# Swaps in a nanobody designed against SecB

The target was the preprotein translocase subunit SecB from Companilactobacillus.

Target sequence: MKLNGYSIKDLEYTKEKNRLEKYDSGFQYSPSVGVDFKENKSIVTLKISLKDGSSRFGVKLVIQGQFDISESLSKSGEDAIAEAMFVNGTAILFPYARSVISMITGLDSSSTVLLPTINTTELWENYSDKSKNNGK

Starting nanobody, numbered sequentially along the chain: ELQLVESGGGLVQAGGSLTVSCAASGRTAGIFLLGWSRQAPGKERELVAGIFGDGIIIYADTVKGRFTISRDNAKNTLYLQMNSLKPEDTAMYYCAAVRLLADLDFTSYWGQGTQVTVSG

The predicted pose of the binder on its target:
């Protein structure tokens, strides 16, 4: 698979106390995947919410990546393709999200915030179960 | 190499308006985020406003509705229009540019700043 581009779809950066109270503590992220099986293209959407441990700021980011699916992967079943895009596509897109957040925090203070590492395989299992439970 | 030069700072009465500008020269390729930060004496530097390459804009909560960031790509110039100024807006205002590198690292460039002083 190949990342062709990415874009920021939404961004909130706040230090306002009443907005921060609406954030969950720590770091959350939620990938989702759209696949065009005919054109062998995919969109991976990554939603991130971060509340600094000292509650100094909060960030919500929606970032989206456009991917080409390799010919070898395209010959797999649809579930295998969707899993690869979710797991590997998120792993490819996440460093760009980390860079966006680090750039913003770097302009606001002398210290930069780095996002933690993630386990996209665990998230795929949860994501695919929800899709099946919703009748898809 | 990329250079940033701010101008337009000065003394202004509370409630007044001021526009600061930042002229960019040199290598501008790969700039992903342009912004304004400010630092008052004895305080940490804080982000005021930023504009990403795709046009997404962010503002500090304390300036929303009063300040407007914009850019003129033909002139390689970044602007900050400051309205309804308050004494707490008194600070050195810095232009910043962030270049995204090939390995997803980044480099920040800073101007030398322009002083804004709000009296009243």
């Amino acid at each position: 698979m190949k990342l062709n581009g990415y874009s920021i779809k939404d961004l909130e950066y706040t230090k306002e106390k009443n907005r921060l109270e609406k954030y969950d503590s720590g770091f959350q992220y939620s990938p989702s995947v759209g696949v065009d099986f005919k054109e062998n293209k995919s969109i991976v959407t990554l939603k991130i919410s971060l509340k600094d441990g000292s509650s100094r700021f909060g960030v919500k980011l929606v970032i989206q990546g456009q991917f080409d699916i390799s010919e070898s992967l395209s010959k797999s079943g649809e579930d295998a393709i969707a899993e690869a895009m979710f797991v590997n596509g998120t792993a490819i897109l996440f460093p760009y999200a980390r860079s966006v957040i680090s750039m913003i925090t770097g302009l606001d203070s002398s210290s930069t915030v780095l996002l933690p590492t993630i386990n996209t395989t665990e998230l795929w299992e949860n994501y695919s179960d929800k899709s099946k439970n919703n009748g898809k | 190499e990329l250079q940033l030069v701010e101008s337009g700072g000065g003394l202004v009465q509370a409630g007044g308006s001021l526009t600061v500008s930042c002229a960019a020269s040199g290598r501008t390729a790969g700039i992903f985020l342009l912004g304004w930060s400010r630092q008052a004496p004895g305080k940490e530097r804080e982000l005021v406003a930023g504009i990403f390459g795709d046009g997404i804009i962010i503002y500090a909560d304390t300036v929303k509705g009063r300040f407007t960031i914009s850019r003129d790509n033909a002139k390689n110039t970044l602007y900050l229009q400051m309205n309804s100024l308050k004494p707490e807006d008194t600070a050195m205002y810095y232009c910043a540019a962030v270049r995204l590198l090939a390995d997803l690292d980044f480099t920040s460039y800073w101007g030398q700043g322009t002083q804004v002083t709000v009296s009243g």

Nothing was measured in the laboratory: all structures and effects on binding are a model's predictions.

1. In the variant carrying Phe32Trp and Ile56Val, predicted recognition of the target was far poorer than in the starting design, which remained the reference (the best design so far). In the binder, Phe32 of CDR1 had rested against target Tyr6, Val100 and Met103, and Ile56 of CDR2 against target Ile8 and Leu11. The variant could not be placed reliably on the target, so its contacts were unknown. The larger indole may have crowded the site, but the trial did not separate the two swaps.

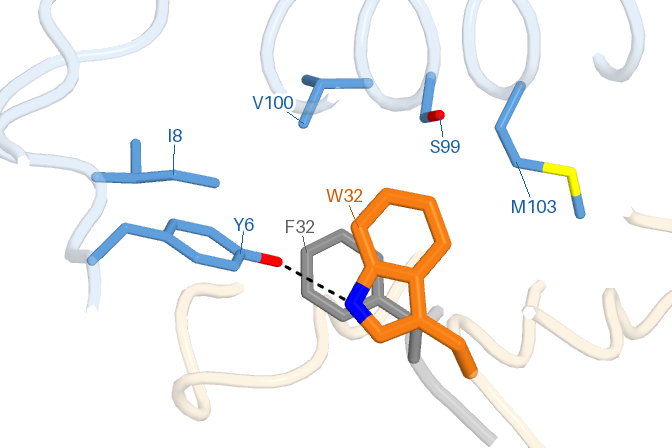
Phe32Trp beside target Tyr6, Val100 and Met103, with the old side chain gray, the new one orange and target residues blue. These views use one predicted model apiece and draw its polar contacts as dashes; the text goes by what most predictions agree on, which may be fewer bonds.

2. Leu104Ala improved predicted binding and was carried forward. Like the leucine, this CDR3 alanine lay against target Pro95 and Tyr96 and formed a backbone hydrogen bond to target Ser99. Nearby, binder Leu100 gained contact with target Tyr6 and Tyr96, and binder Phe106 with Ser99, suggesting that a smaller side chain let the loop settle more closely. Binder Asp61 also lost its contact with the like-charged target Glu16.

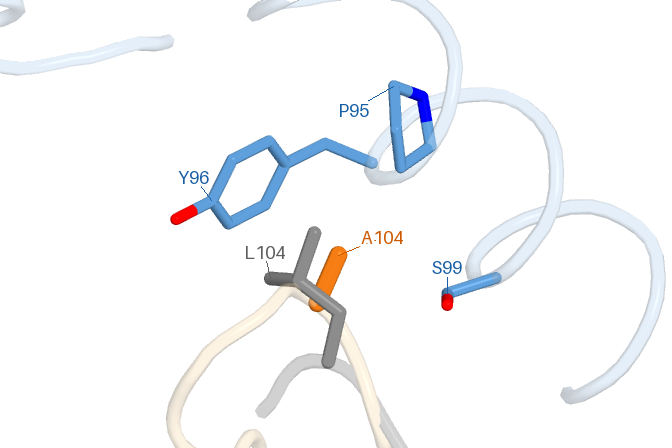
Leu104Ala beside target Pro95, Tyr96 and Ser99.

3. Our model suggested that Leu100Glu hindered recognition of the target, and the swap was dropped. The CDR3 leucine had packed against target Tyr6 and Tyr96, whereas glutamate only grazed them. A carboxylate is costly to remove from water and was probably a poor partner for these aromatic rings.

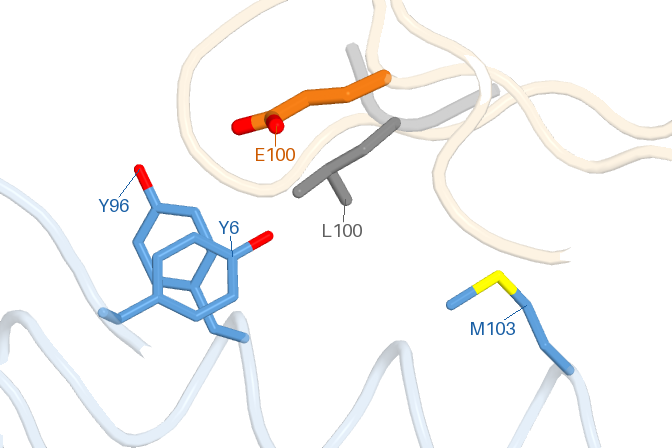
Leu100Glu beside target Tyr6, Tyr96 and Met103.

4. The expected effect of Asp54Ser with Asp105Pro was much weaker binding, so the reference stood. Serine in CDR2 lost the aspartate's hydrogen bond to the backbone of target Ile8. Binder position 105 had no lasting contact before or after, yet its CDR3 neighbours Leu100 and Ala104 lost packing against target Tyr6, Pro95 and Tyr96. The missing bond, a loop distorted by proline, or both could have been responsible.

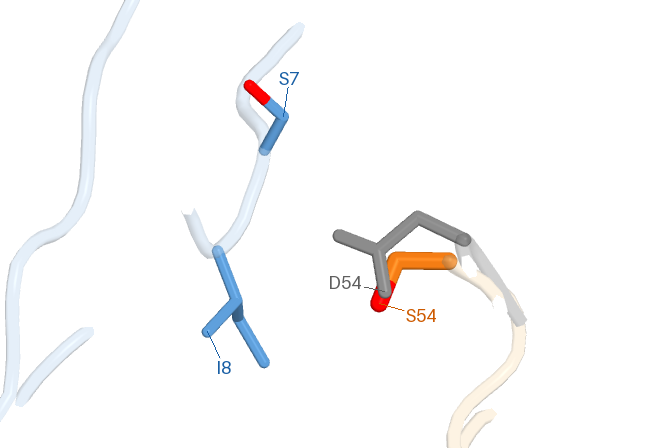
Asp54Ser beside target Ser7 and Ile8.

5. Applied to the reference, Asp54Asn with Ala102Pro favored predicted binding, and both swaps were kept. Asparagine preserved the hydrogen bond to the backbone of target Ile8 while removing a charge from the interface. In CDR3, neither the alanine nor the proline held a steady contact, although proline may have stiffened the loop. The contacts did not explain the gain or assign it to either swap.

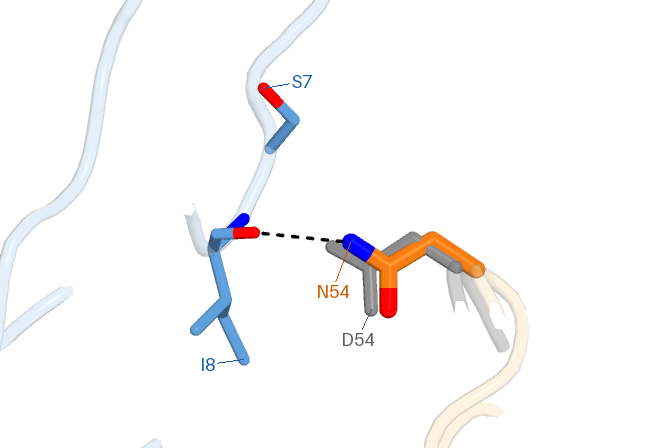
Asp54Asn beside target Ser7 and Ile8.

6. Upon Tyr59Phe, the complex was predicted to form about as readily as before, and the reference was retained. Either ring at this CDR2 position only brushed target Tyr13, so the hydroxyl group appeared to contribute little.

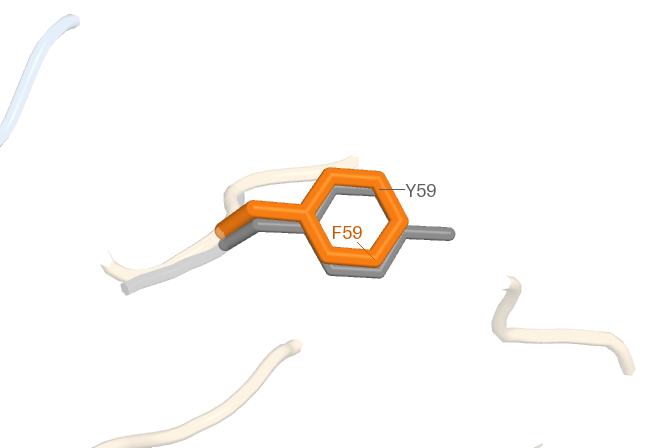
Tyr59Phe, with no target residue near enough to be drawn.

7. In the variant carrying Ile57Thr and Asp105Ser, computed recognition was improved, making it the new reference. Binder position 57 still made no stable contact, and position 105 still only skimmed target Ser99. The gains lay elsewhere: binder Leu33 met target Met103, binder Ile56 met target Lys9, and the backbone of binder Pro102 formed a hydrogen bond to target Tyr96. The pair probably acted indirectly, by adjusting how the loops sat.

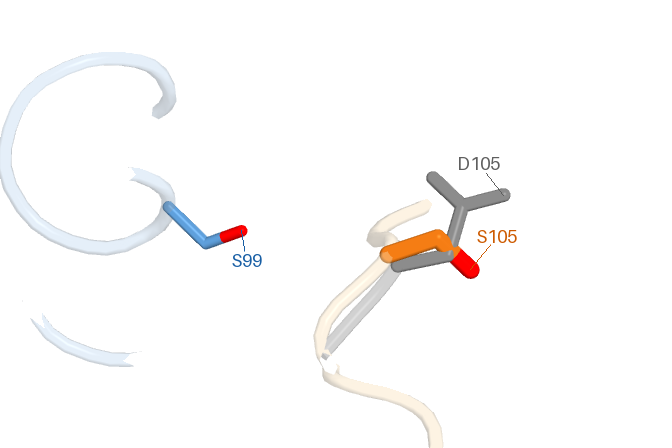
Asp105Ser beside target Ser99.

8. Phe106Arg weakened predicted binding and was set aside. The CDR3 phenylalanine had covered Ser99, Ser102 and Met103 on the target helix, while arginine reached only the last two. Its flexible chain could replace some of the packing, but its charge found no evident partner.

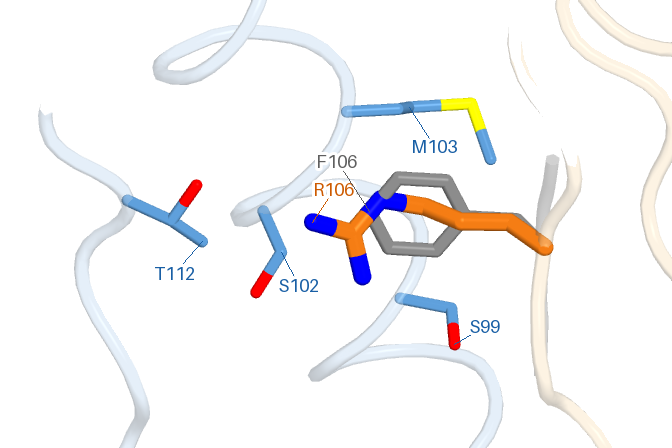
Phe106Arg beside target Ser99, Ser102 and Met103.

9. Our model suggested that Ile56Val with Leu101Tyr left recognition about the same, and neither was adopted. Binder Ile56 had leaned on target Ile8 and Lys9, whereas the shorter valine scarcely reached Ile8. In CDR3, the new tyrosine stayed at the fringe of target Tyr96, as the leucine had. Close packing at position 56 thus seemed dispensable, at least in this pairing.

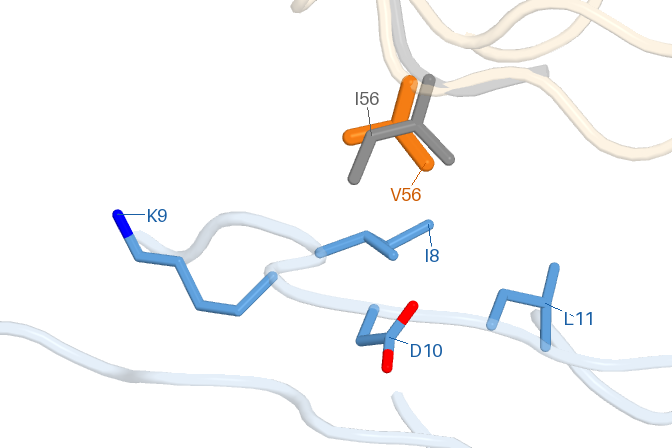
Ile56Val beside target Ile8, Lys9, Asp10 and Leu11.

10. The predicted effect of Ser105Tyr with Phe106Asn was far weaker binding, and the reference was unchanged. Tyrosine, like serine, hardly engaged target Ser99. Asparagine still touched target Met103 but replaced the ring's packing against target Ser99 and Ser102 with hydrogen bonds, and binder Pro102 lost its backbone bond to target Tyr96. New hydrogen bonds must repay those given up with water, so these may have added little. Either swap could have caused the decline.

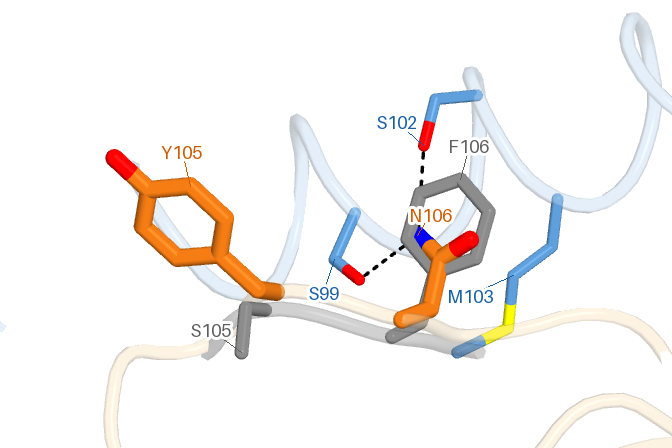
Phe106Asn and Ser105Tyr beside target Ser99, Ser102 and Met103.

11. Applied to the reference, Val98Met with Phe106Ser was roughly neutral for modelled binding and was not kept. Of the ring's target partners, serine retained only Met103. The longer methionine, also in CDR3, reached target Leu107 as well as Met103, and binder Leu100 regained target Tyr96. This added packing may have offset the loss of the ring, although neither swap was tried alone.

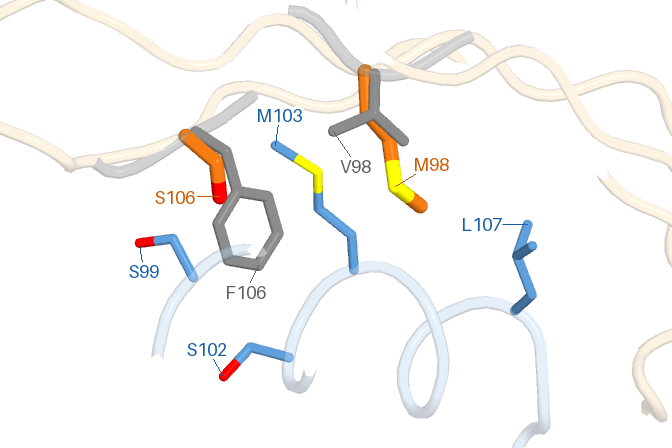
Phe106Ser and Val98Met beside target Ser99, Ser102, Met103 and Leu107.

12. Upon Leu33His, the complex was predicted to form less readily, so leucine stayed. It had touched only target Met103, whereas histidine also reached target Val100 and Ser99 and hydrogen-bonded to the latter. However, its CDR1 neighbour Phe32 lost target Ile8, Val100 and Met103. The histidine seemed to gain its contacts at the expense of more valuable nonpolar ones.

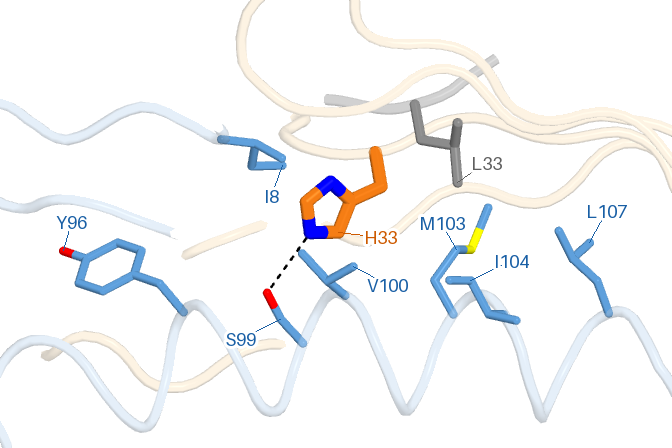
Leu33His beside target Ser99, Val100 and Met103.

13. In the variant carrying Phe32Ile and Leu100Ile, predicted recognition was far poorer than in the reference, which was retained. Binder Phe32 had bridged Tyr6 and Ile8 on the target strand and Val100 and Met103 on the target helix, but isoleucine kept only Met103. At binder position 100, contact shifted from target Tyr6 to Tyr96 and Met103. Both positions therefore let go of the strand, a plausible cause of the loss.

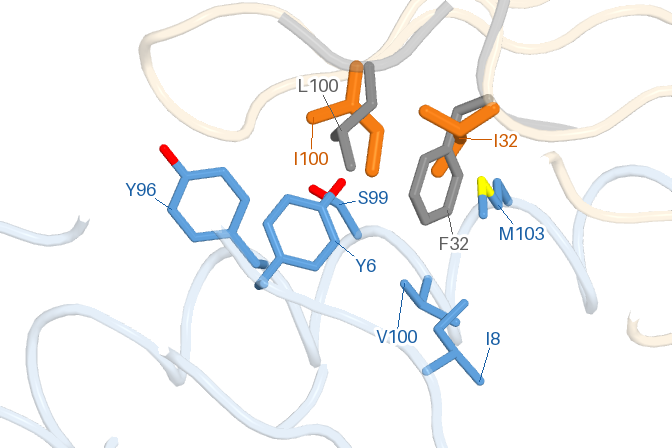
Leu100Ile and Phe32Ile beside target Tyr6, Ile8, Tyr96, Val100 and Met103.

14. Phe32Val with Leu33Tyr greatly weakened predicted binding, and both were discarded. Valine kept only a glancing contact with target Tyr6. The new tyrosine added target Leu107 to the existing Met103 contact, while binder Phe52 gained Met103 but lost target Val100 and Ile104. A ring at position 33 apparently could not stand in for one at 32, and may itself have disturbed the fit.

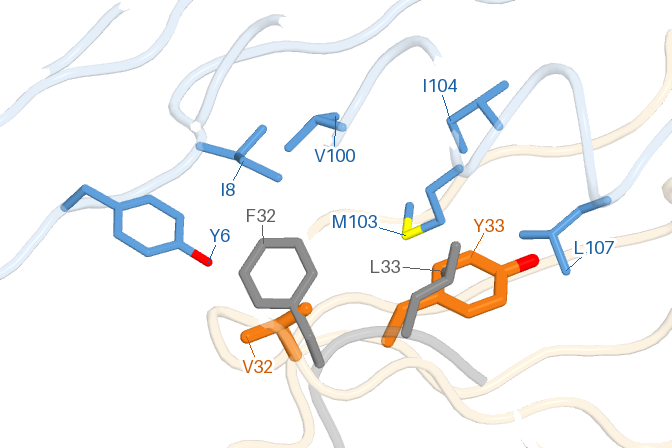
Phe32Val and Leu33Tyr beside target Tyr6, Val100, Met103 and Leu107.

15. Our model suggested that Phe52Ser with Ile56Val severely hindered recognition, and the reference stood. In CDR2, Phe52 had nestled among target Ile8, Leu11, Val100 and Ile104, whereas serine barely reached Ile8. Valine kept target Ile8 but lost Lys9. Since Ile56Val had been tolerated in trial 9, the uncovered hydrophobic patch was the likelier cause.

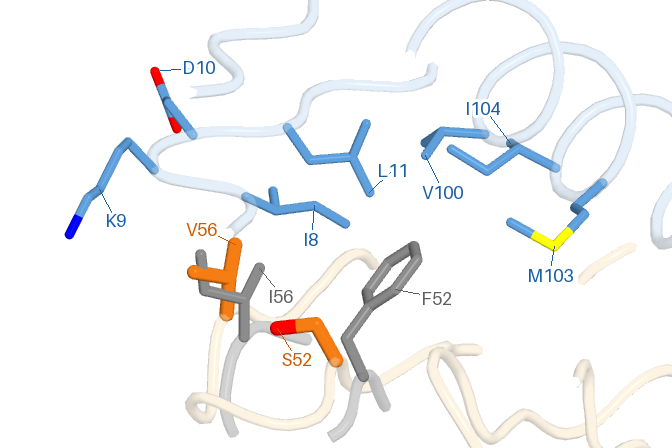
Phe52Ser and Ile56Val beside target Ile8, Lys9, Leu11, Val100 and Ile104.

16. With Leu34Ser and Ile56Val, binding was expected to be neither appreciably stronger nor weaker, and the pair was not adopted. Position 34 in CDR1 had no persistent target contact in either form, and valine again kept target Ile8 while losing Lys9. A salt bridge between binder Asp61 and target Arg19 appeared, as it had in trial 15. The contrast between the two trials pointed further to Phe52Ser as the source of the earlier loss.

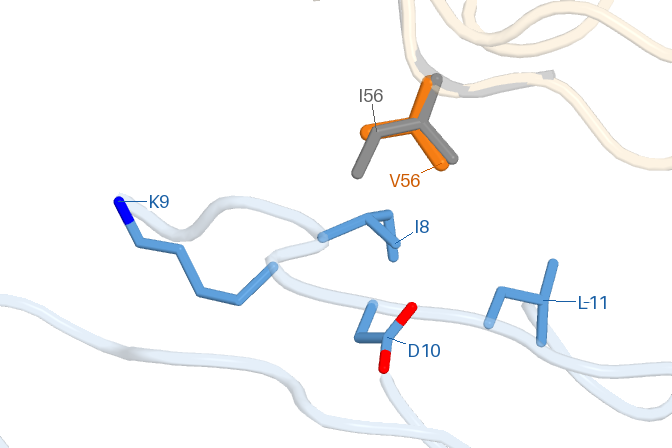
Ile56Val beside the target stretch from Ile8 to Leu11.

17. Applied to the reference, Ser105Gly strongly disfavored predicted binding and was rejected. The serine's own contact with target Ser99 had been marginal, and glycine made no steady one. Yet binder Phe32, Ile56 and Leu100 lost target Ile8, Lys9 and Tyr6, respectively. Glycine's backbone freedom may have loosened CDR3 and shifted all three loops relative to the target strand.

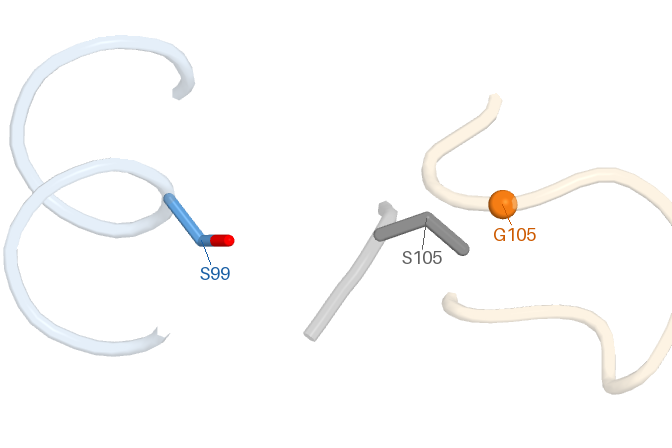
Ser105Gly beside target Ser99.

The best design was the reference set in trial 7, carrying Asp54Asn, Ile57Thr, Ala102Pro, Leu104Ala and Asp105Ser. Its predicted binding was far better than that of the starting nanobody, and its interface was modelled with confidence.

Final sequence: ELQLVESGGGLVQAGGSLTVSCAASGRTAGIFLLGWSRQAPGKERELVAGIFGNGITIYADTVKGRFTISRDNAKNTLYLQMNSLKPEDTAMYYCAAVRLLPDASFTSYWGQGTQVTVSG

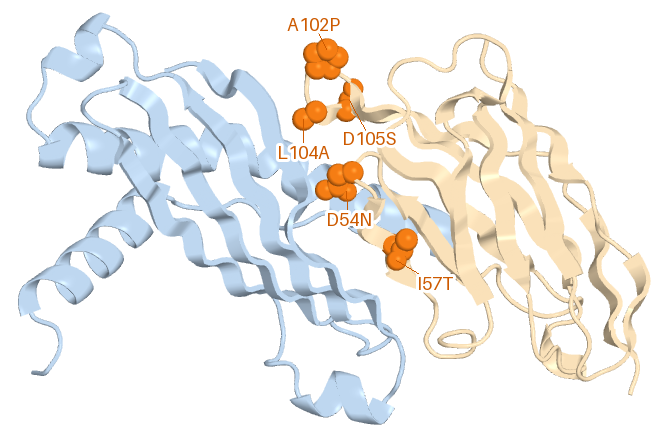
The whole final complex, with the target pale blue, the binder pale orange and side chains that differ from the start as orange spheres.

Overall, the predictions favored a binder that covered the largely nonpolar surface between the target's strand (Tyr6, Ile8, Leu11) and helix (Val100, Met103, Ile104, Leu107). Phenylalanines at binder positions 32 and 52 bridged these elements, and every variant replacing either fared far worse, though always alongside a second swap. Leucine was preferred to histidine at binder position 33 and to glutamate at 100. Phenylalanine suited 106, where its loss was tolerated only as serine paired with Met98. The binder's framework residues Ser37, Arg45, Leu47 and Trp110 gathered around target Leu107, and Asp61 hydrogen-bonded to target Thr14, but none was varied.

Around this core, the predictions favored a binder with alanine at 104 and, as members of paired swaps, a hydrogen-bonding asparagine at 54, threonine at 57, proline at 102 and serine at 105. They argued against glycine at 105, against charged side chains at 100 and 106, and against trading established nonpolar packing for extra hydrogen bonds.